Scientist: This site mixes greasy side chains with polar groups and exposed backbone, so a binder has to displace water without stranding hydrogen-bond partners. The target is a bacterial C40 family peptidase, and the binder is a nanobody, numbered sequentially rather than by an antibody scheme.

The target sequence is: MRQKAASSLTLQQCRINLPRTAQQQYDVTQHIPLSEAQAGDLVFFHSTYNAGSYITHVGIYLGNNRMFHAGDPIGYADLTSPYWQQHLVGAGRIKQ

The starting nanobody is: EVQLVESGGGLVQAGGSLRLSCVASGITYSSYWMAWYRQPPGNERDWVATIAGDVPVYADSVKGRFTVSRDNAKNTLYLQMNSLEPEDTATYYCWDFDNPIWGQGTLVTVSS

Modelled complex:
């Protein structure tokens, strides 16, 4: 029998922050520059930690160089900050 | 494999309300990050709302009128739509970011 508590590793593996999951979203979205992104598009980053994939982090673009992301902690970020600028790959729009 | 089934659409007069459901089945893990999109007839798919964990985020066009929520025990995502306008007419789709597939959608038609 599967249990939610006993499956905490499975829940962690399903989190959007996992490199596999962030990379999957990158692979299935239409890539666009941040300057063309609209609220609701995803934004992607590299090298936010040492991982075996190109994409390591993803957030939801909110417009006006802001994103919401399920980071640690969960919250909002200003994409003009030097940290996020250094790691920015671009945006992605979910295809039809 | 995950299947997403949207339901709850229909015809409603402007000013009315509807609640949409999206049931995720055929999978044994919880989705953390889910969203609603809508596709007006003949147009591209537009983002409506996202819920990450328990935190909702909305497109400006629906903020204050729509509420996204979920019941993880039932693997169900909800969209409560109030104060509907004709411009809300669209096929509504849910999206599971942990298993990126589209469902069939559910049609909402708002008459003036």
């Amino acid at each position: 029998m599967r249990q939610k508590a006993a499956s905490s590793l499975t829940l962690q593996q399903c989190r959007i922050n996992l490199p596999r999951t962030a990379q999957q979203q990158y692979d299935v979205t239409q890539h666009i520059p941040l300057s063309e992104a609209q609220a609701g598009d995803l934004v992607f980053f590299h090298s936010t930690y040492n991982a075996g994939s190109y994409i390591t982090h993803v957030g939801i673009y909110l417009g006006n160089n802001r994103m919401f992301h399920a980071g640690d902690p969960i919250g909002y970020a200003d994409l003009t900050s030097p940290y996020w600028q250094q790691h920015l790959v671009g945006a992605g729009r979910i295809k039809q | 494999e995950v299947q997403l089934v949207e339901s709850g659409g229909g015809l409603v007069q402007a000013g009315g309300s509807l609640r949409l459901s999206c049931v995720a089945s055929g999978i044994t893990y919880s989705s953390y990050w889910m969203a609603w999109y809508r596709q007006p007839p003949g147009n591209e798919r537009d983002w409506v709302a996202t819920i990450a964990g328990d935190v909702p985020v909305y497109a400006d066009s629906v903020k204050g009128r729509f509420t996204v929520s979920r019941d993880n025990a039932k693997n169900t995502l909800y969209l409560q739509m109030n104060s509907l306008e004709p411009e809300d007419t669209a096929t509504y789709y849910c999206w599971d970011f942990d298993n990126p597939i589209w469902g069939q959608g559910t049609l909402v038609t708002v008459s003036s």

Colleague: All the structures and binding outcomes we discuss are computed, not measured. Each round is compared with the parent sequence, the best design so far.

Scientist: Is binding better after V55R, or not?

Colleague: No, it's predicted to be far worse. The binder's Val55, in CDR2, rests against Phe68 on a target strand. With arginine there is no reliable pose, perhaps because a long, charged chain can't replace that compact contact in this setting.

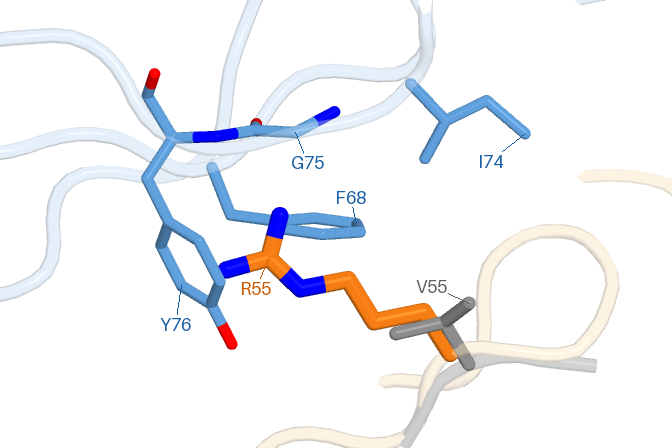
V55R is overlaid on the parent pose, with the old side chain gray, the new one orange, and target Phe68, Ile74, Gly75 and Tyr76 blue. Dashes in these pictures mark polar contacts in a single prediction; the text goes by what most predictions agree on, which may be fewer bonds.

Scientist: Does F97N make the nanobody a weaker binder?

Colleague: Yes, much weaker, by prediction. Phe97, in the binder's CDR3, nestles among target Ile16, Gln25, Leu42 and Ile94, and its backbone hydrogen-bonds to Gln25. Asparagine leaves the placement uncertain; its small amide is probably a poor substitute for a nonpolar ring.

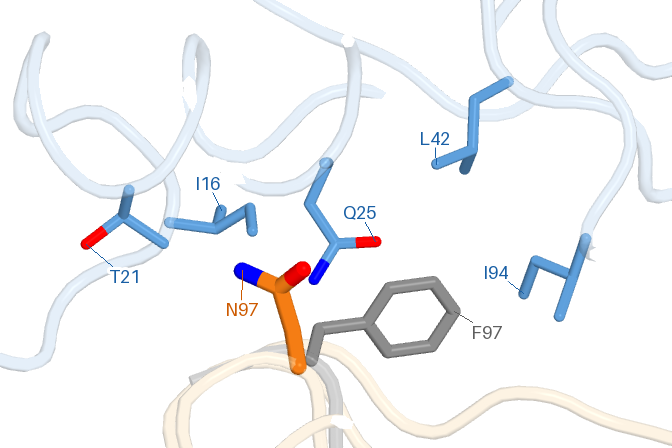
F97N is overlaid on the parent pose among target Ile16, Gln25, Leu42 and Ile94.

Scientist: If the Y29F+V55A variant were made, would it lose grip on the target?

Colleague: Yes, its grip is expected to loosen greatly, and no dependable pose emerges. The binder's Tyr29, in CDR1, has no steady contact, whereas its Val55 touches target Phe68. Trimming that valine may sacrifice packing, but this round doesn't separate the edits.

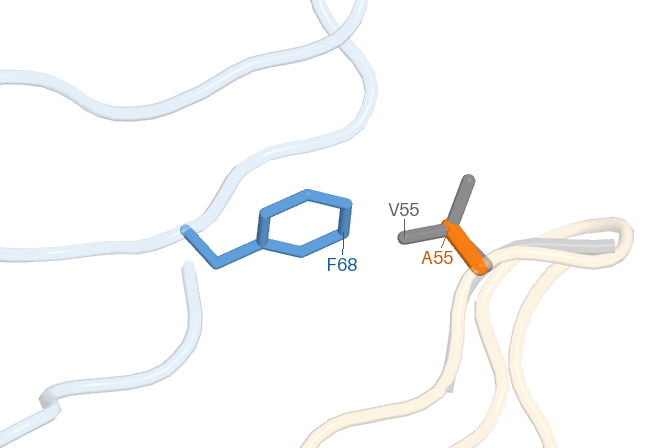
V55A is overlaid on the parent pose beside target Phe68.

Scientist: Tighter or looser binding after W33K?

Colleague: Far looser, as modelled. Trp33, in the binder's CDR1, spreads across target Ile16, Val58, Gly59 and Ile60. Lysine gives no trustworthy arrangement, plausibly because a thin, charged chain covers that nonpolar surface badly.

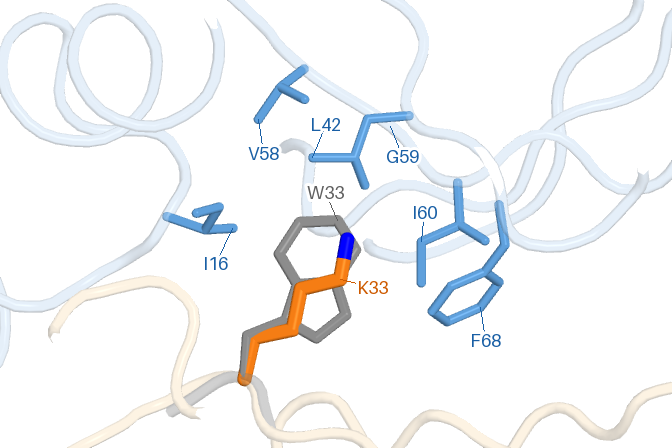
W33K is overlaid on the parent pose near target Ile16, Val58, Gly59 and Ile60.

Scientist: Does S30D+F97Q improve binding, or not?

Colleague: No, computed binding is much worse, with the pose unresolved. The binder's Ser30, in CDR1, only grazes target Leu11, while its Phe97 sits in the patch around target Leu42 and Ile94. Losing the ring could explain this, as with F97N, though the added charge may contribute.

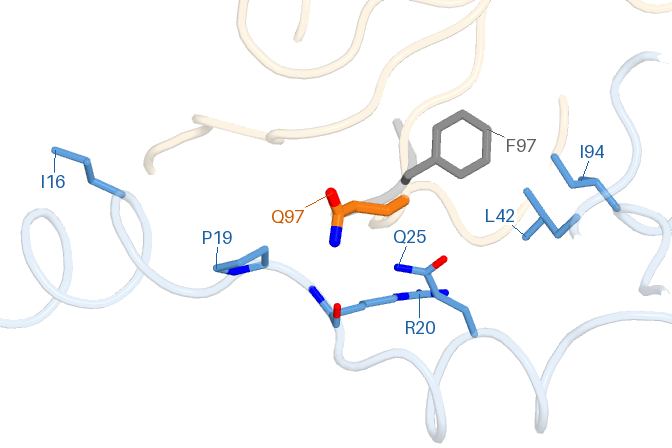
F97Q is shown with target Ile16, Arg20, Gln25, Leu42 and Ile94.

Scientist: Is the nanobody a weaker binder with T50D?

Colleague: Yes, the prediction is far weaker. The binder's Thr50, in CDR2, lies against Ile60 on a target strand. The aspartate variant can't be placed reliably. Stripping water from a carboxylate beside a hydrocarbon is costly, which is a likely reason.

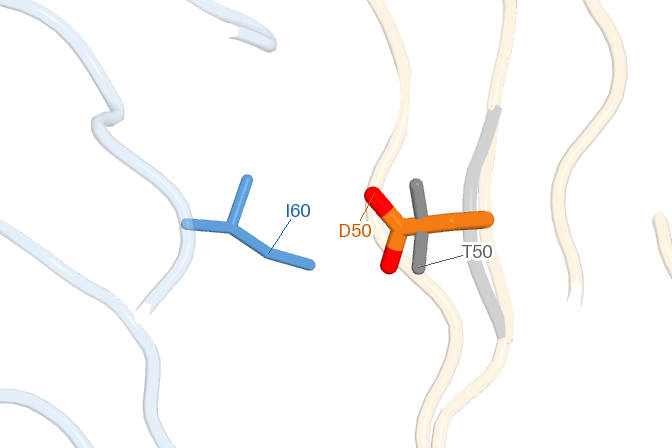
T50D is overlaid on the parent pose beside target Ile60.

Scientist: Would a W33Y+T50M variant lose its grip?

Colleague: No, its predicted grip stays about the same. Binder Tyr33 gives up the tryptophan's contacts, instead touching target Ala70 and hydrogen-bonding to its backbone. Binder Met50 keeps target Ile60 and also reaches Phe68. The gains may offset the losses, and neither edit is kept.

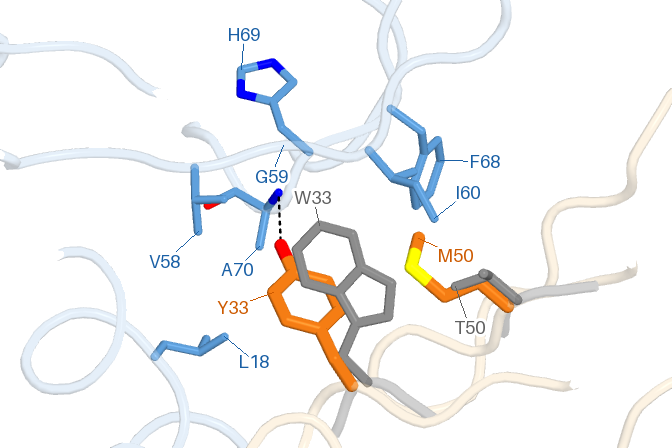
W33Y+T50M is shown with target Val58, Ile60, Phe68 and Ala70.

Scientist: Is binding tighter or looser with F97R?

Colleague: Looser in the prediction, though the drop is smaller than with asparagine. Arginine's long stem might partly mimic the binder ring's packing against target Leu42 and Ile94, but without a credible pose that remains a guess.

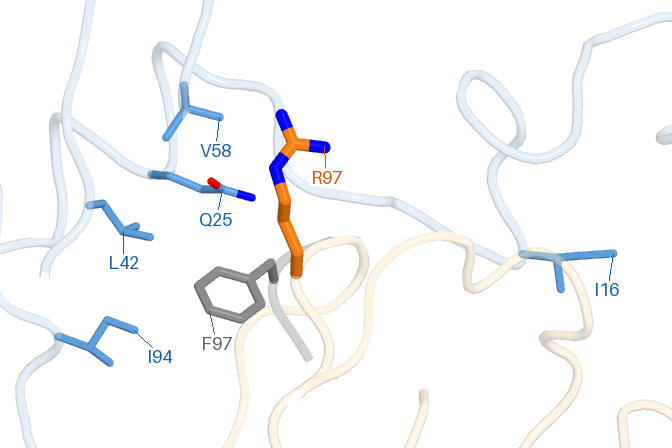
F97R is shown among target Ile16, Gln25, Leu42, Val58 and Ile94.

Scientist: Is binding any better after Y32R?

Colleague: No, it's modelled as far worse. The binder's Tyr32, in CDR1, leans on Ala70 in a target loop, and arginine yields no convincing complex. That modest contact hardly explains so large a drop; the new charge may be unwelcome.

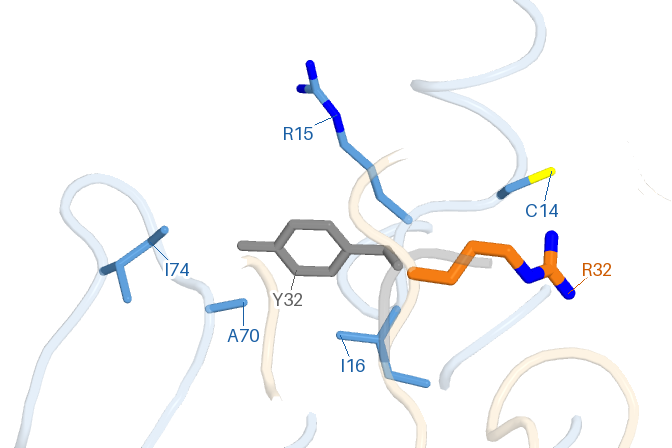
Y32R is overlaid on the parent pose near target Arg15, Ile16, Ala70 and Ile74.

Scientist: Does S30P+Y32I weaken the binder?

Colleague: No, predicted binding is essentially unchanged. Binder Pro30 loses serine's faint touch on target Leu11, and binder Ile32 meets target Gln13 instead of Ala70. The tyrosine therefore looks replaceable, at least in this pairing. The parent sequence stays as it is.

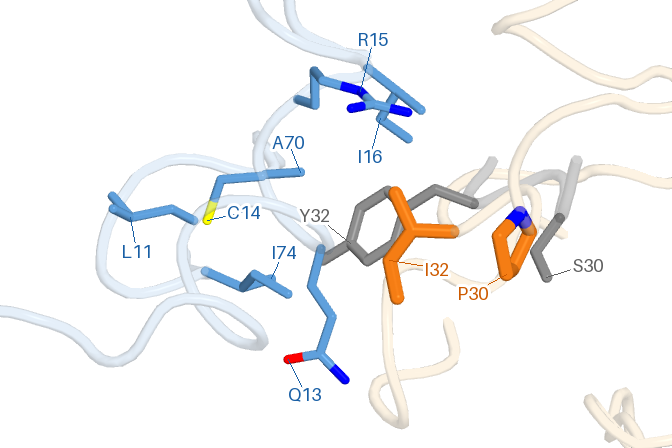
S30P+Y32I is shown with target Leu11, Gln13, Arg15 and Ala70.

Scientist: If V55R+Y58S were made, would its hold slacken?

Colleague: Yes, it's expected to slacken greatly, with no clear pose. The binder's Tyr58, in CDR2, has no lasting target contact. V55R alone already does comparable harm at the position facing target Phe68, so we learn little about the serine.

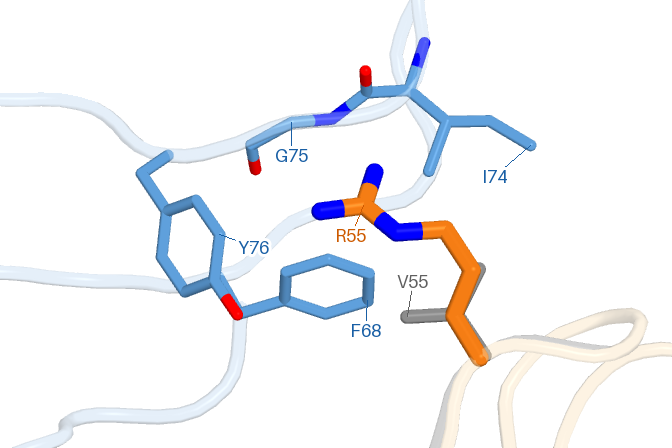
V55R is overlaid on the parent pose beside target Phe68, Ile74 and Tyr76.

Scientist: Tighter or looser after W33R?

Colleague: Much looser, by computation, and the placement is unreliable. As with lysine, a positive charge replaces the binder's ring over target Ile16 and Ile60. Since tyrosine is tolerated alongside T50M, I infer a preference for an uncharged aromatic.

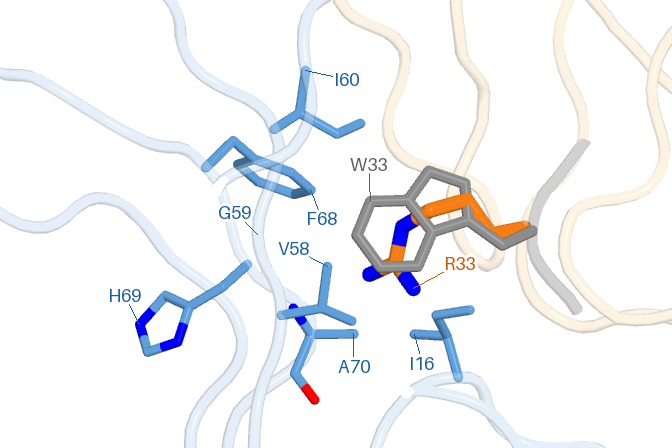
W33R is overlaid on the parent pose near target Ile16, Val58, Ile60 and Phe68.

Scientist: Is binding better with A52Q, or not?

Colleague: No, the prediction is far worse. The binder's Ala52, in CDR2, just brushes target Phe68. Glutamine gives no settled pose, possibly because it brings an amide to a greasy surface without a hydrogen-bond partner.

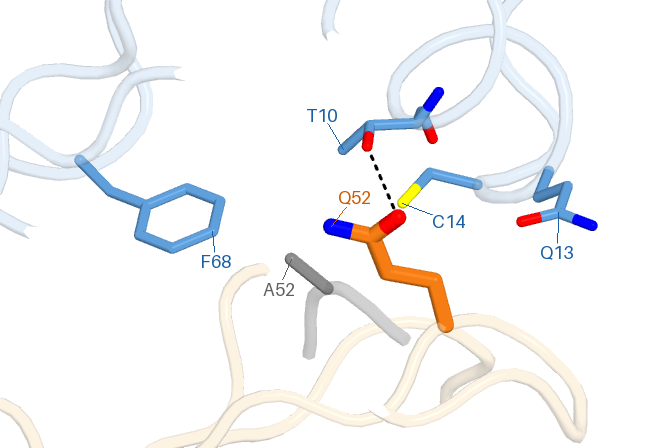
A52Q is shown with target Thr10, Gln13, Cys14 and Phe68.

Scientist: Does F97D make it a weaker binder?

Colleague: Yes, a far weaker one as modelled, with no dependable placement. Aspartate removes the binder's ring from target Ile16, Leu42 and Ile94 and offers a charge instead. Amides and both signs of charge now fare poorly here, suggesting this patch needs nonpolar bulk.

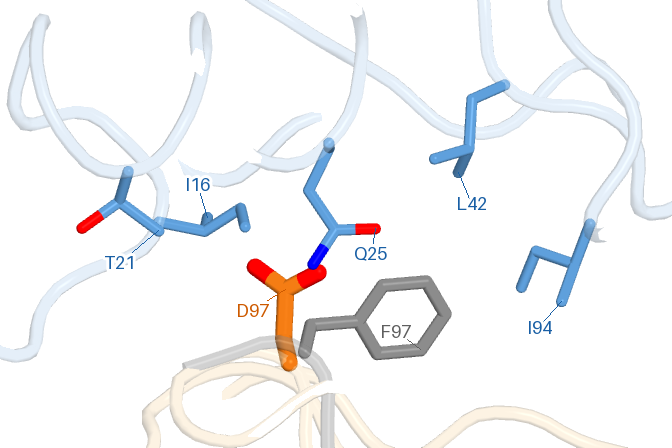
F97D is overlaid on the parent pose among target Ile16, Gln25, Leu42 and Ile94.

Scientist: Would the Y29F+Y32P variant lose grip?

Colleague: No, its grip is predicted to tighten, and it becomes the parent sequence. Binder position 29 has no steady contact before or after, and Pro32 gives up tyrosine's contact with target Ala70, so contacts don't explain the gain. Proline restricts the backbone and might favor a useful CDR1 shape, but neither edit can take sole credit.

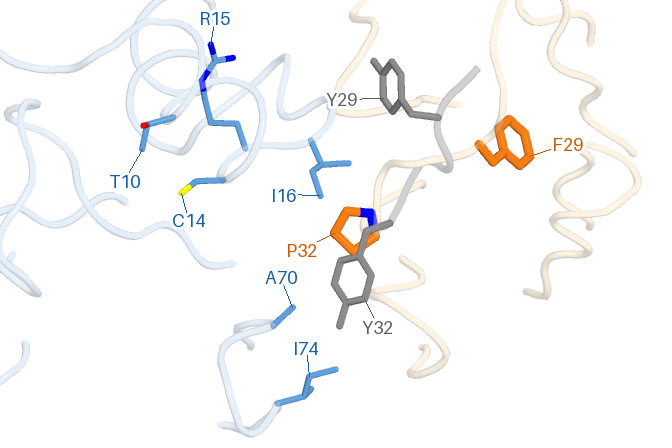
Y29F+Y32P is shown with target Cys14, Arg15, Ile16 and Ala70.

Scientist: On that parent sequence, is binding tighter or looser after F97N?

Colleague: Far looser again, in the prediction. Here binder Phe97 lies against target Gln25, Leu42 and Ile94 and retains its backbone hydrogen bond to Gln25. Asparagine leaves no reliable pose, so the altered CDR1 apparently can't compensate for losing the ring.

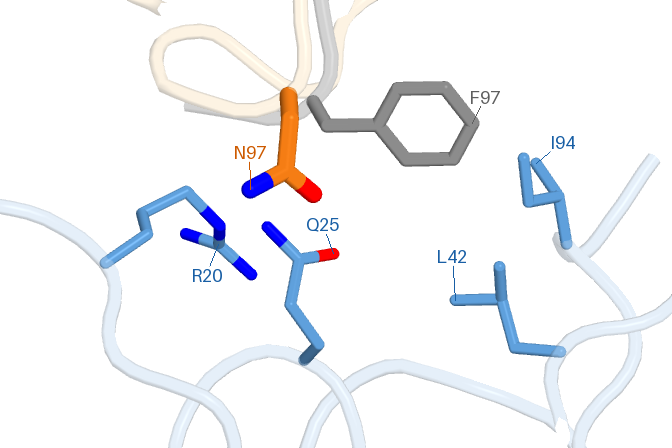
F97N is overlaid on the parent pose near target Arg20, Gln25, Leu42 and Ile94.

Scientist: Is binding better after P100L, or not?

Colleague: Better, yes, as computed, and the edit joins the parent sequence. Pro100, in the binder's CDR3, touches target Arg20; leucine keeps that contact and extends to Val28 on a target helix. In the binder's framework, Trp102 gains packing against target Gln96, while Arg45 loses its backbone hydrogen bond to the same residue. The extra packing plausibly outweighs that loss.

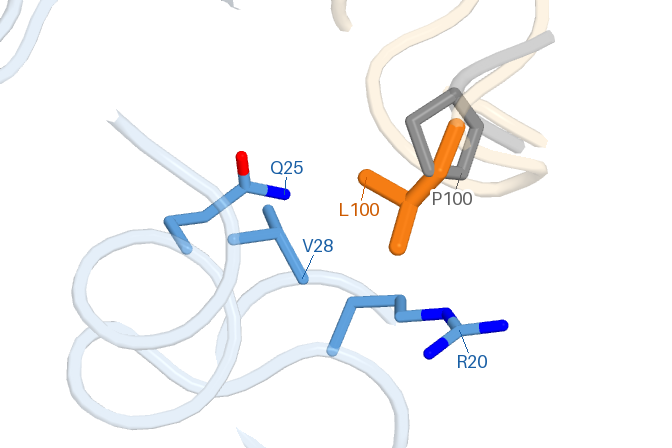
P100L is shown with target Arg20, Gln25 and Val28.

Scientist: Does A52I weaken binding?

Colleague: No, predicted binding is about the same, so it isn't kept. Where alanine only skims target Phe68, binder Ile52 contacts target Phe68, His69, Ala70 and Ile74. The pose shifts: binder Trp33 gains target Val58 and Gly59, and binder Val57 gains target Leu62. However, target Arg20 loses both its hydrogen bond to the backbone of binder Asp98 and its packing with binder Leu100. The changes seem to cancel.

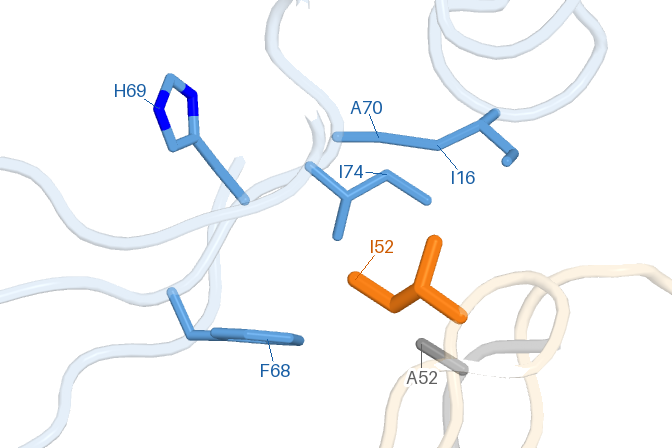
A52I is shown with target Phe68, His69, Ala70 and Ile74.

Scientist: If A52I+V55R were made, would it lose grip?

Colleague: No, its modelled grip stays roughly level, and the parent sequence stands. Binder Ile52 meets target Phe68, His69 and Ile74. Binder Arg55 keeps valine's contact with target Phe68, lies along Ile74 and hydrogen-bonds to that residue's backbone. In the shifted pose, binder Trp33 trades target Ile60 for Val58, binder Leu100 trades target Arg20 for Gln24, binder Val57 gains target Leu62, and binder Asp98 loses its bond to target Arg20.

So an arginine that is damaging earlier is tolerated here. Ile52 may help position it, but the parent sequence has also changed since those rounds.

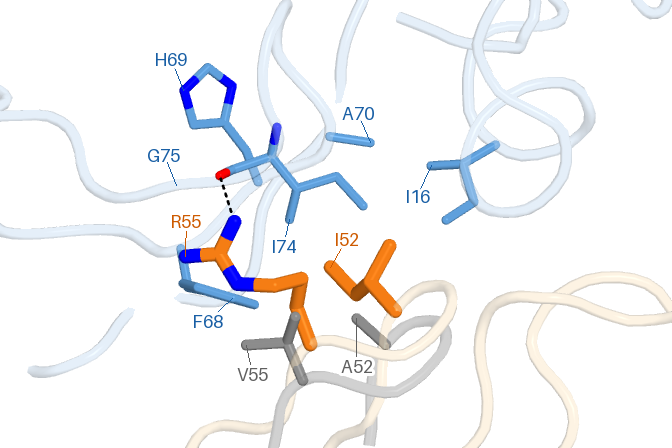
A52I+V55R is shown with target Phe68, His69, Ile74 and Gly75.

Scientist: Which design comes out best overall?

Colleague: The one carrying Y29F+Y32P+P100L. It's predicted to bind far better than the start, with moderate confidence in its interface.

Its sequence is: EVQLVESGGGLVQAGGSLRLSCVASGITFSSPWMAWYRQPPGNERDWVATIAGDVPVYADSVKGRFTVSRDNAKNTLYLQMNSLEPEDTATYYCWDFDNLIWGQGTLVTVSS

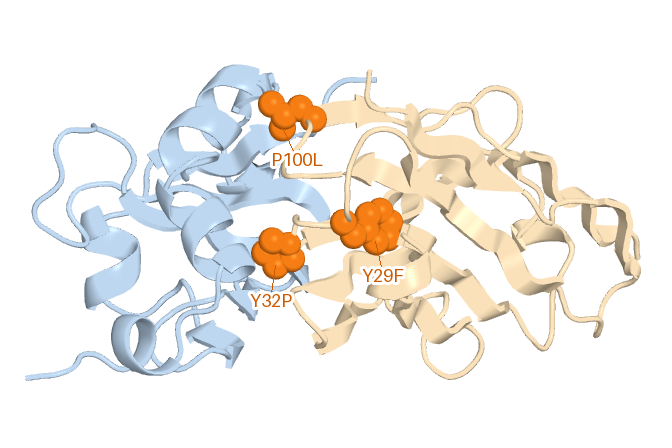
The whole final complex shows the target in pale blue and the binder in pale orange, with the Y29F+Y32P+P100L side chains as orange spheres.

Scientist: What does this target want from a binder?

Colleague: The predictions favor nonpolar cover over two patches, edged with hydrogen bonds involving backbone. At target Leu42 and Ile94, they favor the ring of binder Phe97, with binder Tyr37, Trp95 and Trp102 also surrounding Ile94, although those three are untested. Nearby, they favor leucine at binder position 100, long enough to reach target Val28 while still touching Arg20.

At target Ile60 and Phe68, they favor an aromatic at binder position 33, an uncharged residue at 50, alanine or isoleucine at 52, and valine at 55. The unedited binder residues Trp47 and Val57 complete that cover. In CDR1, they favor Phe29 with Pro32, though neither steadily touches the target.

They argue against polar or charged replacements at binder position 97, positive charge at 32 or 33, aspartate at 50 and glutamine at 52. Arginine at 55 is tolerated only in the later design with Ile52. Added contacts need weighing across the whole interface, because a shift that gains packing near target Phe68 can surrender contacts at target Arg20.